Sequence changes in an antibody Fv modelled against an archaeal ArnR1-like protein

The target was an ArnR1-like winged helix-turn-helix domain-containing protein from Archaea.

Target sequence: MLLEEERKMSYRNQIKIIADILTVAKDYGEEDGVGITTLLRRANLSYSRLVKLLKDLIKAGLIIEIEKEKGSKYMISEKGIKFLEVYAQFEDFAQSFGLKL

Starting Fv (heavy chain H: and light chain L:, each numbered sequentially): VH: DVQLQESGPSLVKPSQTLSLTCSVTGDSLFFDFWSWIRKFPGNRLEYMGYVTVFGVAYYNPSLKSRISITRDTSKNQYYLDLNSVTTEDTATYYCANDFLDYWGQGTLVTVSA VL: DIVLTQSPATLSVTPGNSVSLSCRASQSVSYFFHWYQQKSHESPRLLIKYTSQSESGIPSRFRGRGRGTRFRLSINSVETEDFGMYFCQQSNSLPKTFGGGTKLEIK

Predicted complex (target, then binder):
């Protein structure tokens, strides 16, 4: 029945998931960074998957981890912003062929 | 081990186009944006713009009608063209990655009649 | 354009003493703020990125701090190789902009 378009969302490819994490860090991590709870909620990820991706993103230099007394905050790096810019350019390119990511 | 090196003329006449090449070695242009910066006499630094992996460019609004930044990934080179130069364009020109942590050695370009 | 104002323009110091350089931005640049050193006949060298993070290979006597619009670079126990120009740079907004520089010279 009924429905459901939500199943479509549970199959995001990994690049889209990375872009969503970076977008949340950019939008919500201004001067102080963003906490893991905000990342979980806004990027719609399980805790274990988010932690694994964050380790990869920090190692790649796309996310900056700032350790605080009560856990880490996360900020987008310039490399992360460039990743989002390139990702958006690729989306525009794909759309010129009528493809939707 | 990324290395960048500028090449091109050291003297350009007013009203001509200043054209420079940056050769990148040690890694590929693919993983970064590539930028031009210039330093005027008197130590003022100016960010000129960048080009992306897809060839899309950003130009400093102070230069946008005169500047072009392009790339050739097969040669691992990117280029600066600055049109209609005046003596005020005399500067040391640097190529760099857009994170500005890898810089070429710089090349002095003098604009003089 | 975001204007970065460095002070002082020149800073004379005896080796072994500590100094602090200031940079103010005309509007907030968040943490996208960086410090460079440029010695005579050399290219700029990144010292501190993202306000307070040392670039690889930079001596620990260089330390950055600040937030928003006010930033400082501290050099503890200045050494003779530290003399030269220092520039602040912001990457929060395009075009990227640099400060006018502080010349660190021997007293």
């Amino acid at each position: 029945m009924l429905l459901e378009e939500e199943r479509k969302m549970s199959y995001r490819n990994q690049i889209k998931i990375i872009a969503d994490i970076l977008t949340v860090a950019k939008d919500y991590g201004e001067e102080d960074g963003v906490g893991i709870t905000t990342l979980l909620r806004r990027a719609n990820l399980s805790y274990s998957r988010l932690v694994k991706l964050l380790k990869d993103l920090i190692k790649a230099g796309l996310i900056i981890e700032i350790e605080k007394e009560k856990g880490s905050k996360y900020m987008i790096s310039e490399k992360g912003i460039k990743f989002l810019e390139v990702y958006a350019q690729f989306e525009d390119f794909a759309q010129s062929f009528g493809l939707k990511l | 081990d990324v290395q960048l090196q500028e090449s091109g003329p050291s003297l350009v006449k007013p009203s001509q186009t200043l054209s420079l090449t940056c050769s990148v070695t040690g890694d590929s242009l693919f993983f970064d944006f590539w930028s031009w910066i210039r330093k005027f006499p008197g130590n003022r630094l100016e960010y000129m713009g960048y080009v992306t992996v897809f060839g899309v460019a950003y130009y400093n609004p102070s230069l946008k009608s005169r500047i072009s930044i392009t790339r050739d990934t097969s040669k691992n080179q990117y280029y600066l063209d600055l049109n209609s130069v005046t003596t005020e364009d005399t500067a040391t020109y640097y190529c760099a990655n857009d994170f500005l942590d890898y810089w070429g050695q710089g090349t002095l370009v003098t604009v003089s009649a | 354009d975001i204007v970065l104002t460095q002070s002082p323009a020149t800073l004379s110091v005896t080796p072994g003493n500590s100094v602090s350089l200031s940079c103010r931005a005309s509007q907030s640049v968040s943490y996208f703020f960086h410090w460079y050193q440029q010695k005579s006949h050399e290219s700029p060298r990144l010292l501190i990125k993202y306000t307070s993070q040392s670039e690889s290979g930079i001596p620990s006597r260089f330390r950055g701090r600040g937030r928003g619009t006010r930033f400082r670079l501290s050099i503890n126990s200045v050494e003779t190789e530290d003399f030269g120009m220092y520039f602040c740079q912001q990457s929060n907004s395009l075009p990227k902009t640099f400060g006018g520089g502080t010349k660190l010279e021997i007293k």

All structures and binding effects described here, however plausible, were computed and not measured.

1. The first mutant changed the starting design, the initial parent sequence, by L:Y50S. L:Y50, in CDR-L2, lay against target I64, S77 and E78 and hydrogen-bonded to the E78 backbone. The change was predicted to be strongly deleterious and was dropped. No reliable binding pose emerged, probably because serine is too short to cover this surface or reach the backbone.

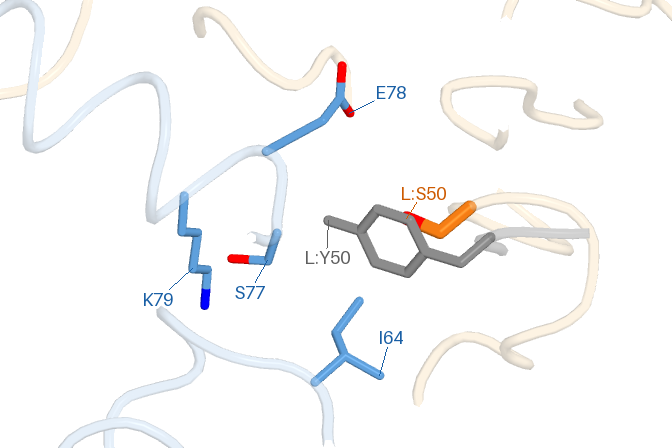
L:Y50S beside target I64, S77, E78 and K79, with the old side chain gray, the new one orange and target residues blue. These views use one predicted model apiece and draw its polar contacts as dashes; a bond that most other predictions lack is treated as absent in the text.

2. L:K96H replaced a CDR-L3 lysine that formed a salt bridge with target E78. A large predicted loss followed, and the parent sequence stood. The complex could not be modelled with confidence. Histidine, shorter and mostly uncharged, was presumably a poor partner for the carboxylate.

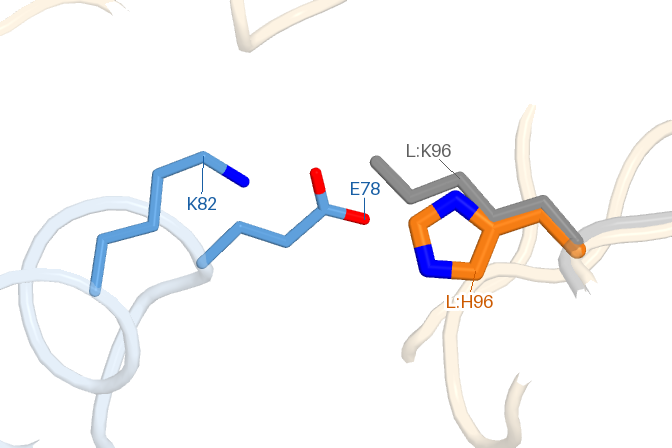
L:K96H, laid onto the parent pose, with target E78 and K82.

3. L:S28K was combined with L:Y50R. L:S28, in CDR-L1, hydrogen-bonded to target E31, while L:Y50 covered target I64, S77 and E78. The mutant was a far poorer predicted binder and was discarded. Its placement on the target was uncertain. Removing the tyrosine ring may have been enough, so the effect of L:S28K remained unknown.

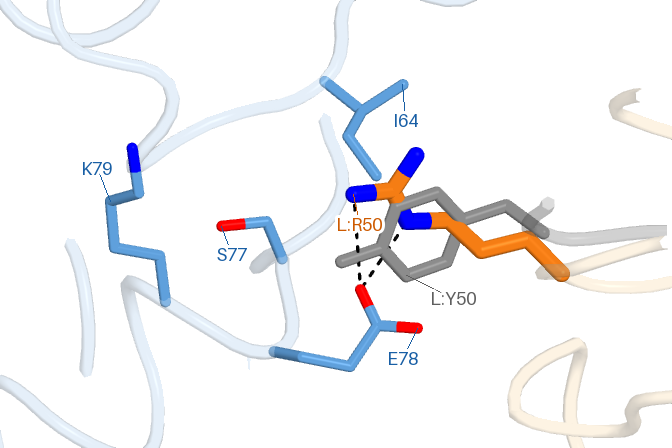
L:Y50R with target I64, S77, E78 and K79.

4. H:F33L was paired with L:Y50L, removing the CDR-H1 ring that rested on target K82 and V86 and the tyrosine beside target I64, S77 and E78. The pair was computed to be highly unfavorable and was not kept. There was no dependable pose. Leucine is hydrophobic but lacks a flat ring face and a hydroxyl, which could have mattered at either site.

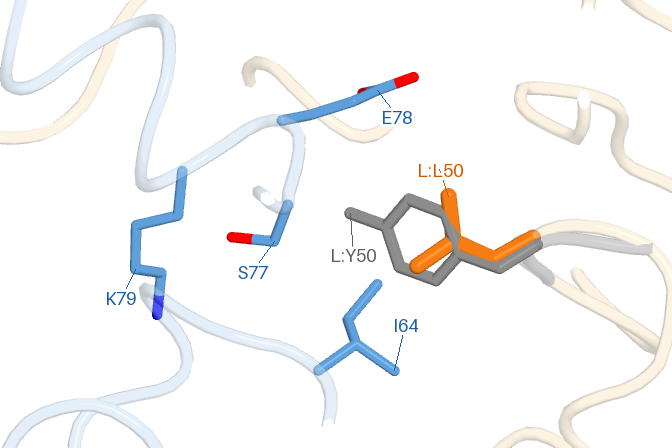
L:Y50L, laid onto the parent pose, with target I64, S77, E78 and K79.

5. L:S91Y enlarged a CDR-L3 serine that sat against target E78 and hydrogen-bonded to it. The change was expected to reduce affinity sharply and was rejected. The mutant had no well-defined pose, suggesting that a bulky ring did not fit the close surroundings of the glutamate.

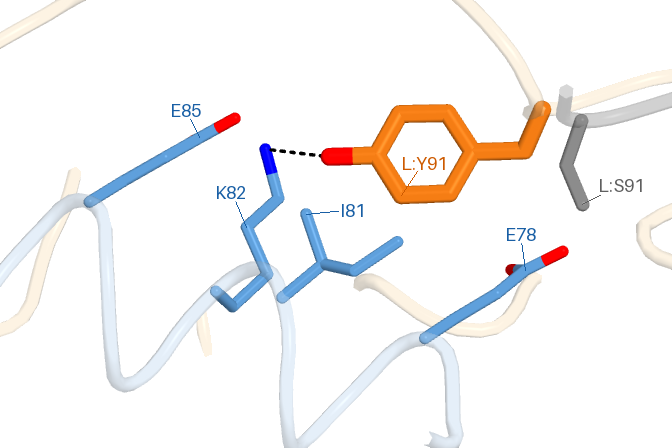
L:S91Y with target E78, I81, K82 and E85.

6. H:T52N altered a CDR-H2 threonine that only grazed target Q89. It was predicted to be beneficial, and the mutant became the parent sequence. H:N52 hydrogen-bonded to target E85 and Q89, and H:Y50 gained a hydrogen bond to E85. The amide, which can both donate and accept, probably suited these polar neighbors, one helical turn apart, better than the short threonine.

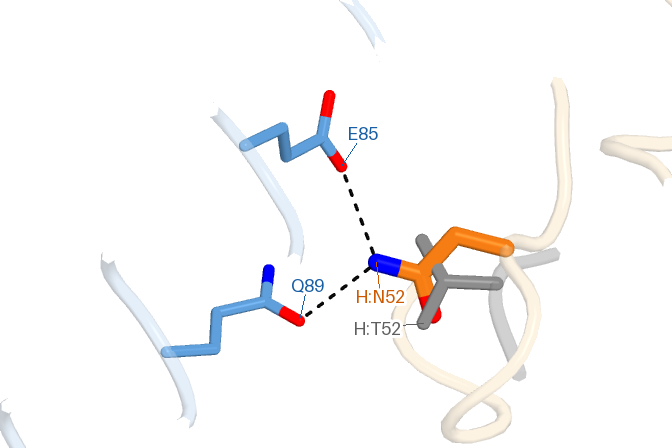
H:T52N with target E85 and Q89.

7. The next mutant carried H:V56P and L:Y31P. H:V56, in CDR-H2, contacted target Q89; L:Y31, in CDR-L1, lay on target M75 and hydrogen-bonded to the I76 backbone. The result was a large predicted loss, and neither change was retained. H:P56 hardly reached Q89, and L:P31 kept the M75 contact without the hydrogen bond. Bonds from H:N52 to target E85 and from L:S30 to the target E30 backbone also disappeared, although H:F99 gained packing on target K79 and K82. Either proline may have distorted its loop.

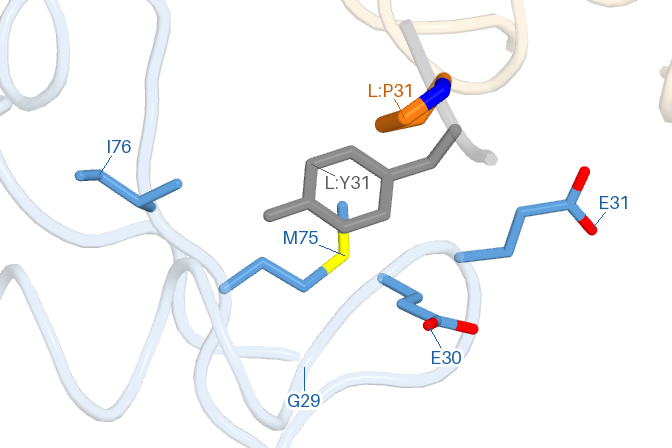
L:Y31P with target G29, E30, E31, M75 and I76.

8. H:D101E lengthened a CDR-H3 residue that had no persistent contact with the target. The mutant was a poorer predicted binder and was set aside. H:E101 made no stable contact either. L:H34 lost its hydrogen bond to target E78, while H:F99 gained packing on target K79 and K82. The effect was presumably indirect, and these shifts did not clearly explain it.

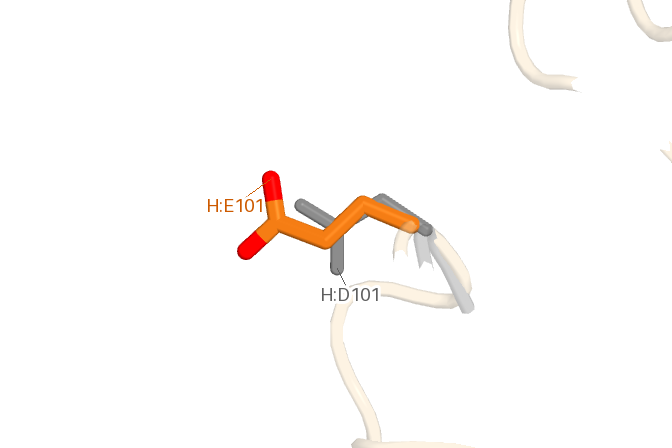
H:D101E, with no target residue near enough to be drawn.

9. H:F54Y added a hydroxyl to a CDR-H2 ring that leaned on target V86 and Q89. This was computed to be strongly unfavorable, leaving the parent sequence unchanged. H:Y54 kept both contacts, but H:N52 lost its hydrogen bond to target E85. The larger, more polar ring may have nudged the loop, though the contacts explained the size of the loss poorly.

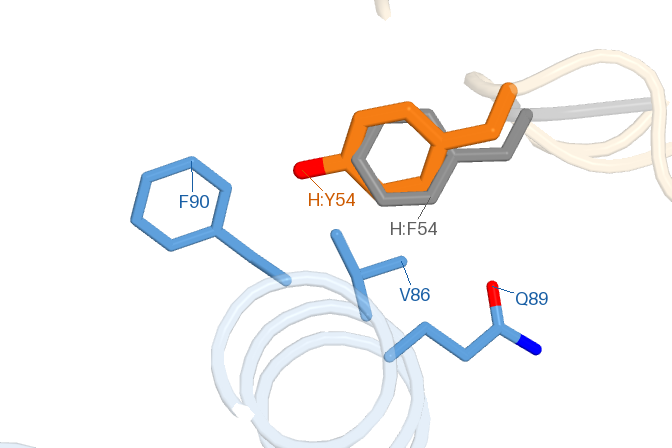
H:F54Y with target V86, Q89 and F90.

10. H:F33K put a charge in place of the ring that, in the parent sequence, contacted target K82, E85 and V86. The change was expected to reduce affinity greatly and was dropped. No credible pose was obtained. Despite the nearby E85, lysine probably lost nonpolar packing and brought a like charge up to K82.

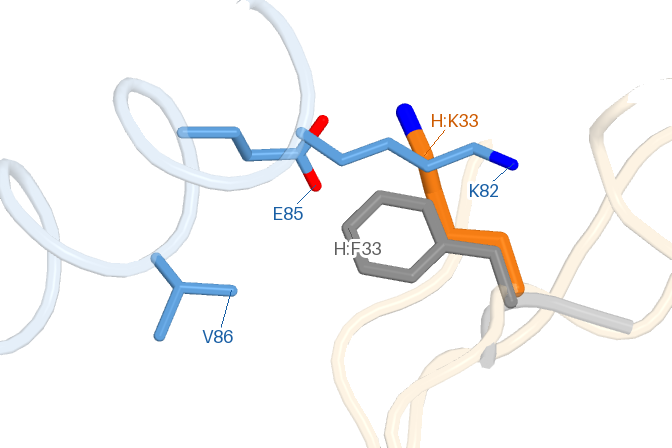
H:F33K, laid onto the parent pose, with target K82, E85 and V86.

11. H:F54R was made together with H:D98G. H:F54 touched target V86 and Q89, and H:D98, in CDR-H3, packed and formed a salt bridge with target K82 while lying near the like-charged E78. The pair was predicted to be roughly neutral and was not adopted. Neither new residue held a lasting target contact, and the Fv took a different pose. The result therefore did not show that the old contacts were dispensable in the original pose.

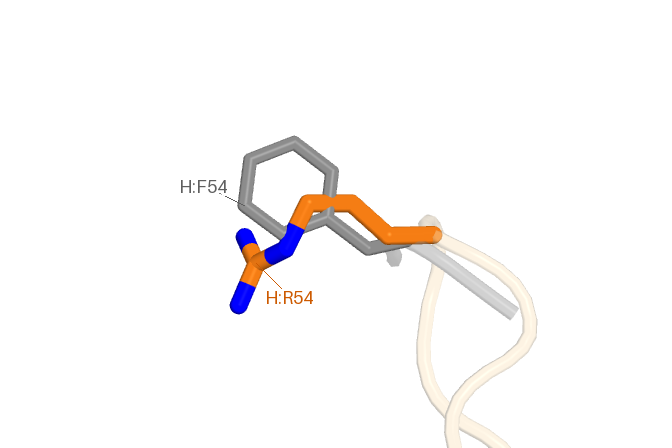
H:F54R, with the parent binder laid onto the new pose and no target residue near enough to be drawn.

12. H:F33G removed the side chain that covered target K82, E85 and V86. The change was predicted to be deleterious and was discarded. H:G33 scarcely reached K82, and the hydrogen bonds from H:Y50 to E85 and from H:N52 to E85 and Q89 were lost. New packing by H:F99 on target K79 and L:Q53 on target I64 did not compensate. The ring thus appeared to support the neighboring polar contacts as well as its own.

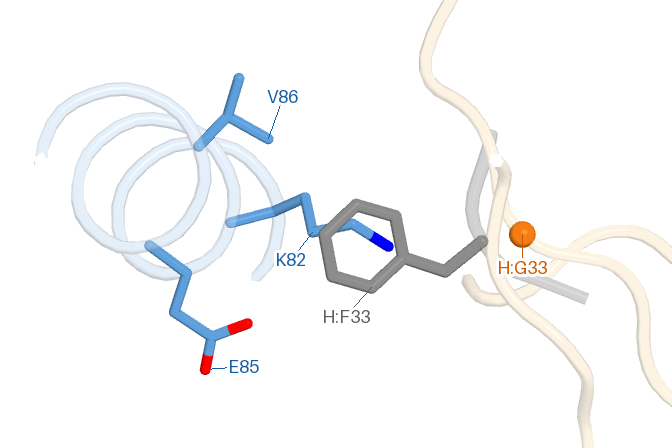
H:F33G with target K82, E85 and V86.

13. H:F30A was combined with L:Q53I. H:F30, in CDR-H1, made no regular target contact, and L:Q53, in CDR-L2, just brushed target I64 and I66. The mutant showed a predicted gain and became the parent sequence. H:A30 remained off the interface, and L:I53 still touched the two isoleucines only lightly. A nonpolar residue may have suited that strand surface better, but the contacts did not explain the gain, and neither change was tested alone.

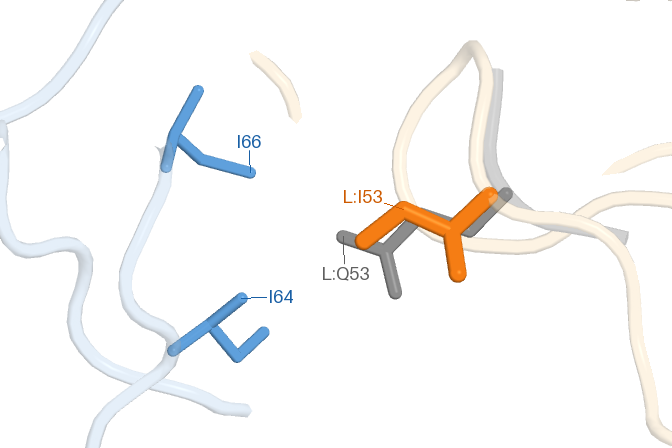
L:Q53I with target I64 and I66.

14. L:Y50N replaced the tyrosine that spanned target I64, S77 and E78 and bonded to the E78 backbone. This mutant was a much poorer predicted binder and was rejected. As with every other replacement here, no reliable pose was found. A small polar group apparently could not supply the ring's surface and reach.

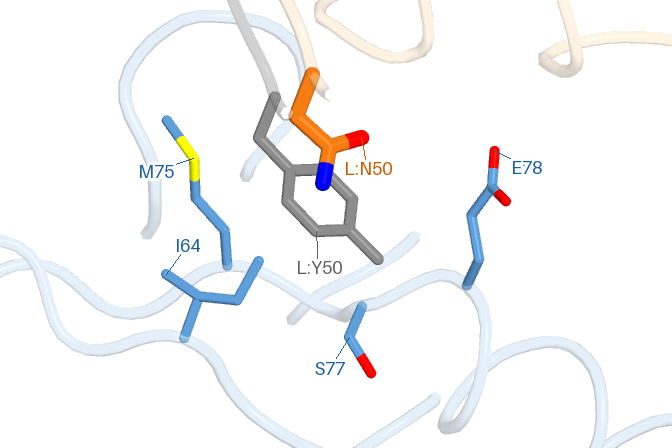
L:Y50N with target I64, M75, S77 and E78.

15. H:F54L was paired with H:D98E. In the parent sequence, H:F54 contacted target V86, Q89 and F90, and H:D98 formed its salt bridge with target K82, close to E78. Together the changes were expected to enhance affinity, and both entered the parent sequence. H:L54 kept V86 and Q89 but not F90, and H:E98 preserved the salt bridge, still near E78. H:Y50 gained packing on K82, and H:F99 on K79 and K82. L:K96 no longer lay close to the like-charged K82, while H:F33 lost contact with E85 and L:H34 its bond to E78. A smaller hydrophobe and a longer acid may have seated the heavy chain better on the helix, but their contributions could not be separated.

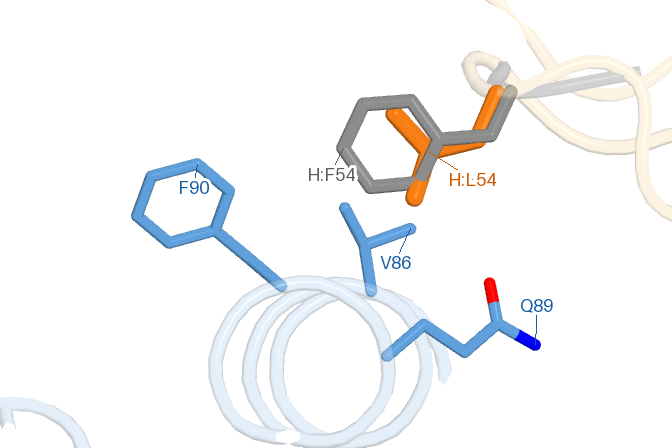
H:F54L with target V86, Q89 and F90.

16. L:K96N substituted an amide for the lysine paired with target E78. The change was computed to be unfavorable and was not kept. L:N96 made no sustained target contact. As with histidine, the likely cause was loss of a long, positively charged partner for the glutamate.

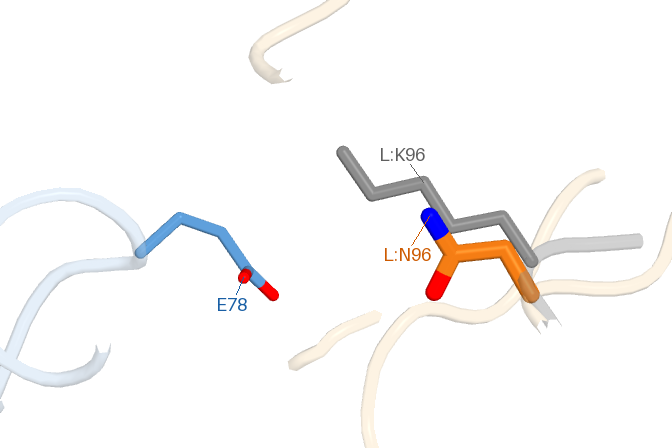
L:K96N with target E78.

The best design was mutant 15, which carried H:F30A, H:T52N, H:F54L, H:D98E and L:Q53I. It had a confidently modelled interface and was a far better predicted binder than the starting Fv.

Final sequence: VH: DVQLQESGPSLVKPSQTLSLTCSVTGDSLAFDFWSWIRKFPGNRLEYMGYVNVLGVAYYNPSLKSRISITRDTSKNQYYLDLNSVTTEDTATYYCANEFLDYWGQGTLVTVSA VL: DIVLTQSPATLSVTPGNSVSLSCRASQSVSYFFHWYQQKSHESPRLLIKYTSISESGIPSRFRGRGRGTRFRLSINSVETEDFGMYFCQQSNSLPKTFGGGTKLEIK

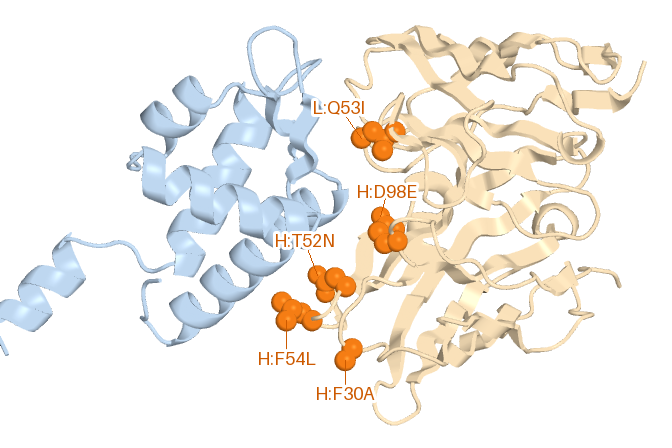
The final complex, with the target pale blue, the binder pale orange and side chains that differ from the start shown as orange spheres.

The predictions favored a binder that gripped the target helix from E78 to Q89 and the adjoining strands. Around target E78, they favored tyrosine at L:50 for packing and a backbone hydrogen bond, a small hydroxyl side chain at L:91, and lysine at L:96. Along the helix, they favored phenylalanine at H:33 over K82 and V86, and asparagine at H:52 bonding to E85 and Q89, joined at E85 by H:Y50. Leucine at H:54 against V86 and glutamate at H:98 against K82 were favored as a pair, as were isoleucine at L:53, which packed on target I66 in the final model, and alanine at H:30. H:F99 lay over target E78, K79 and K82 but was never varied, while L:S28, L:S30 and L:Y31 held the edge at target E30, E31, M75 and I76.

The predictions argued against removing the rings at L:50 or H:33, the charge at L:96 or the small size of L:91. They also disfavored tyrosine at H:54, the paired prolines at H:56 and L:31, and even a conservative lengthening of H:D101 away from the interface.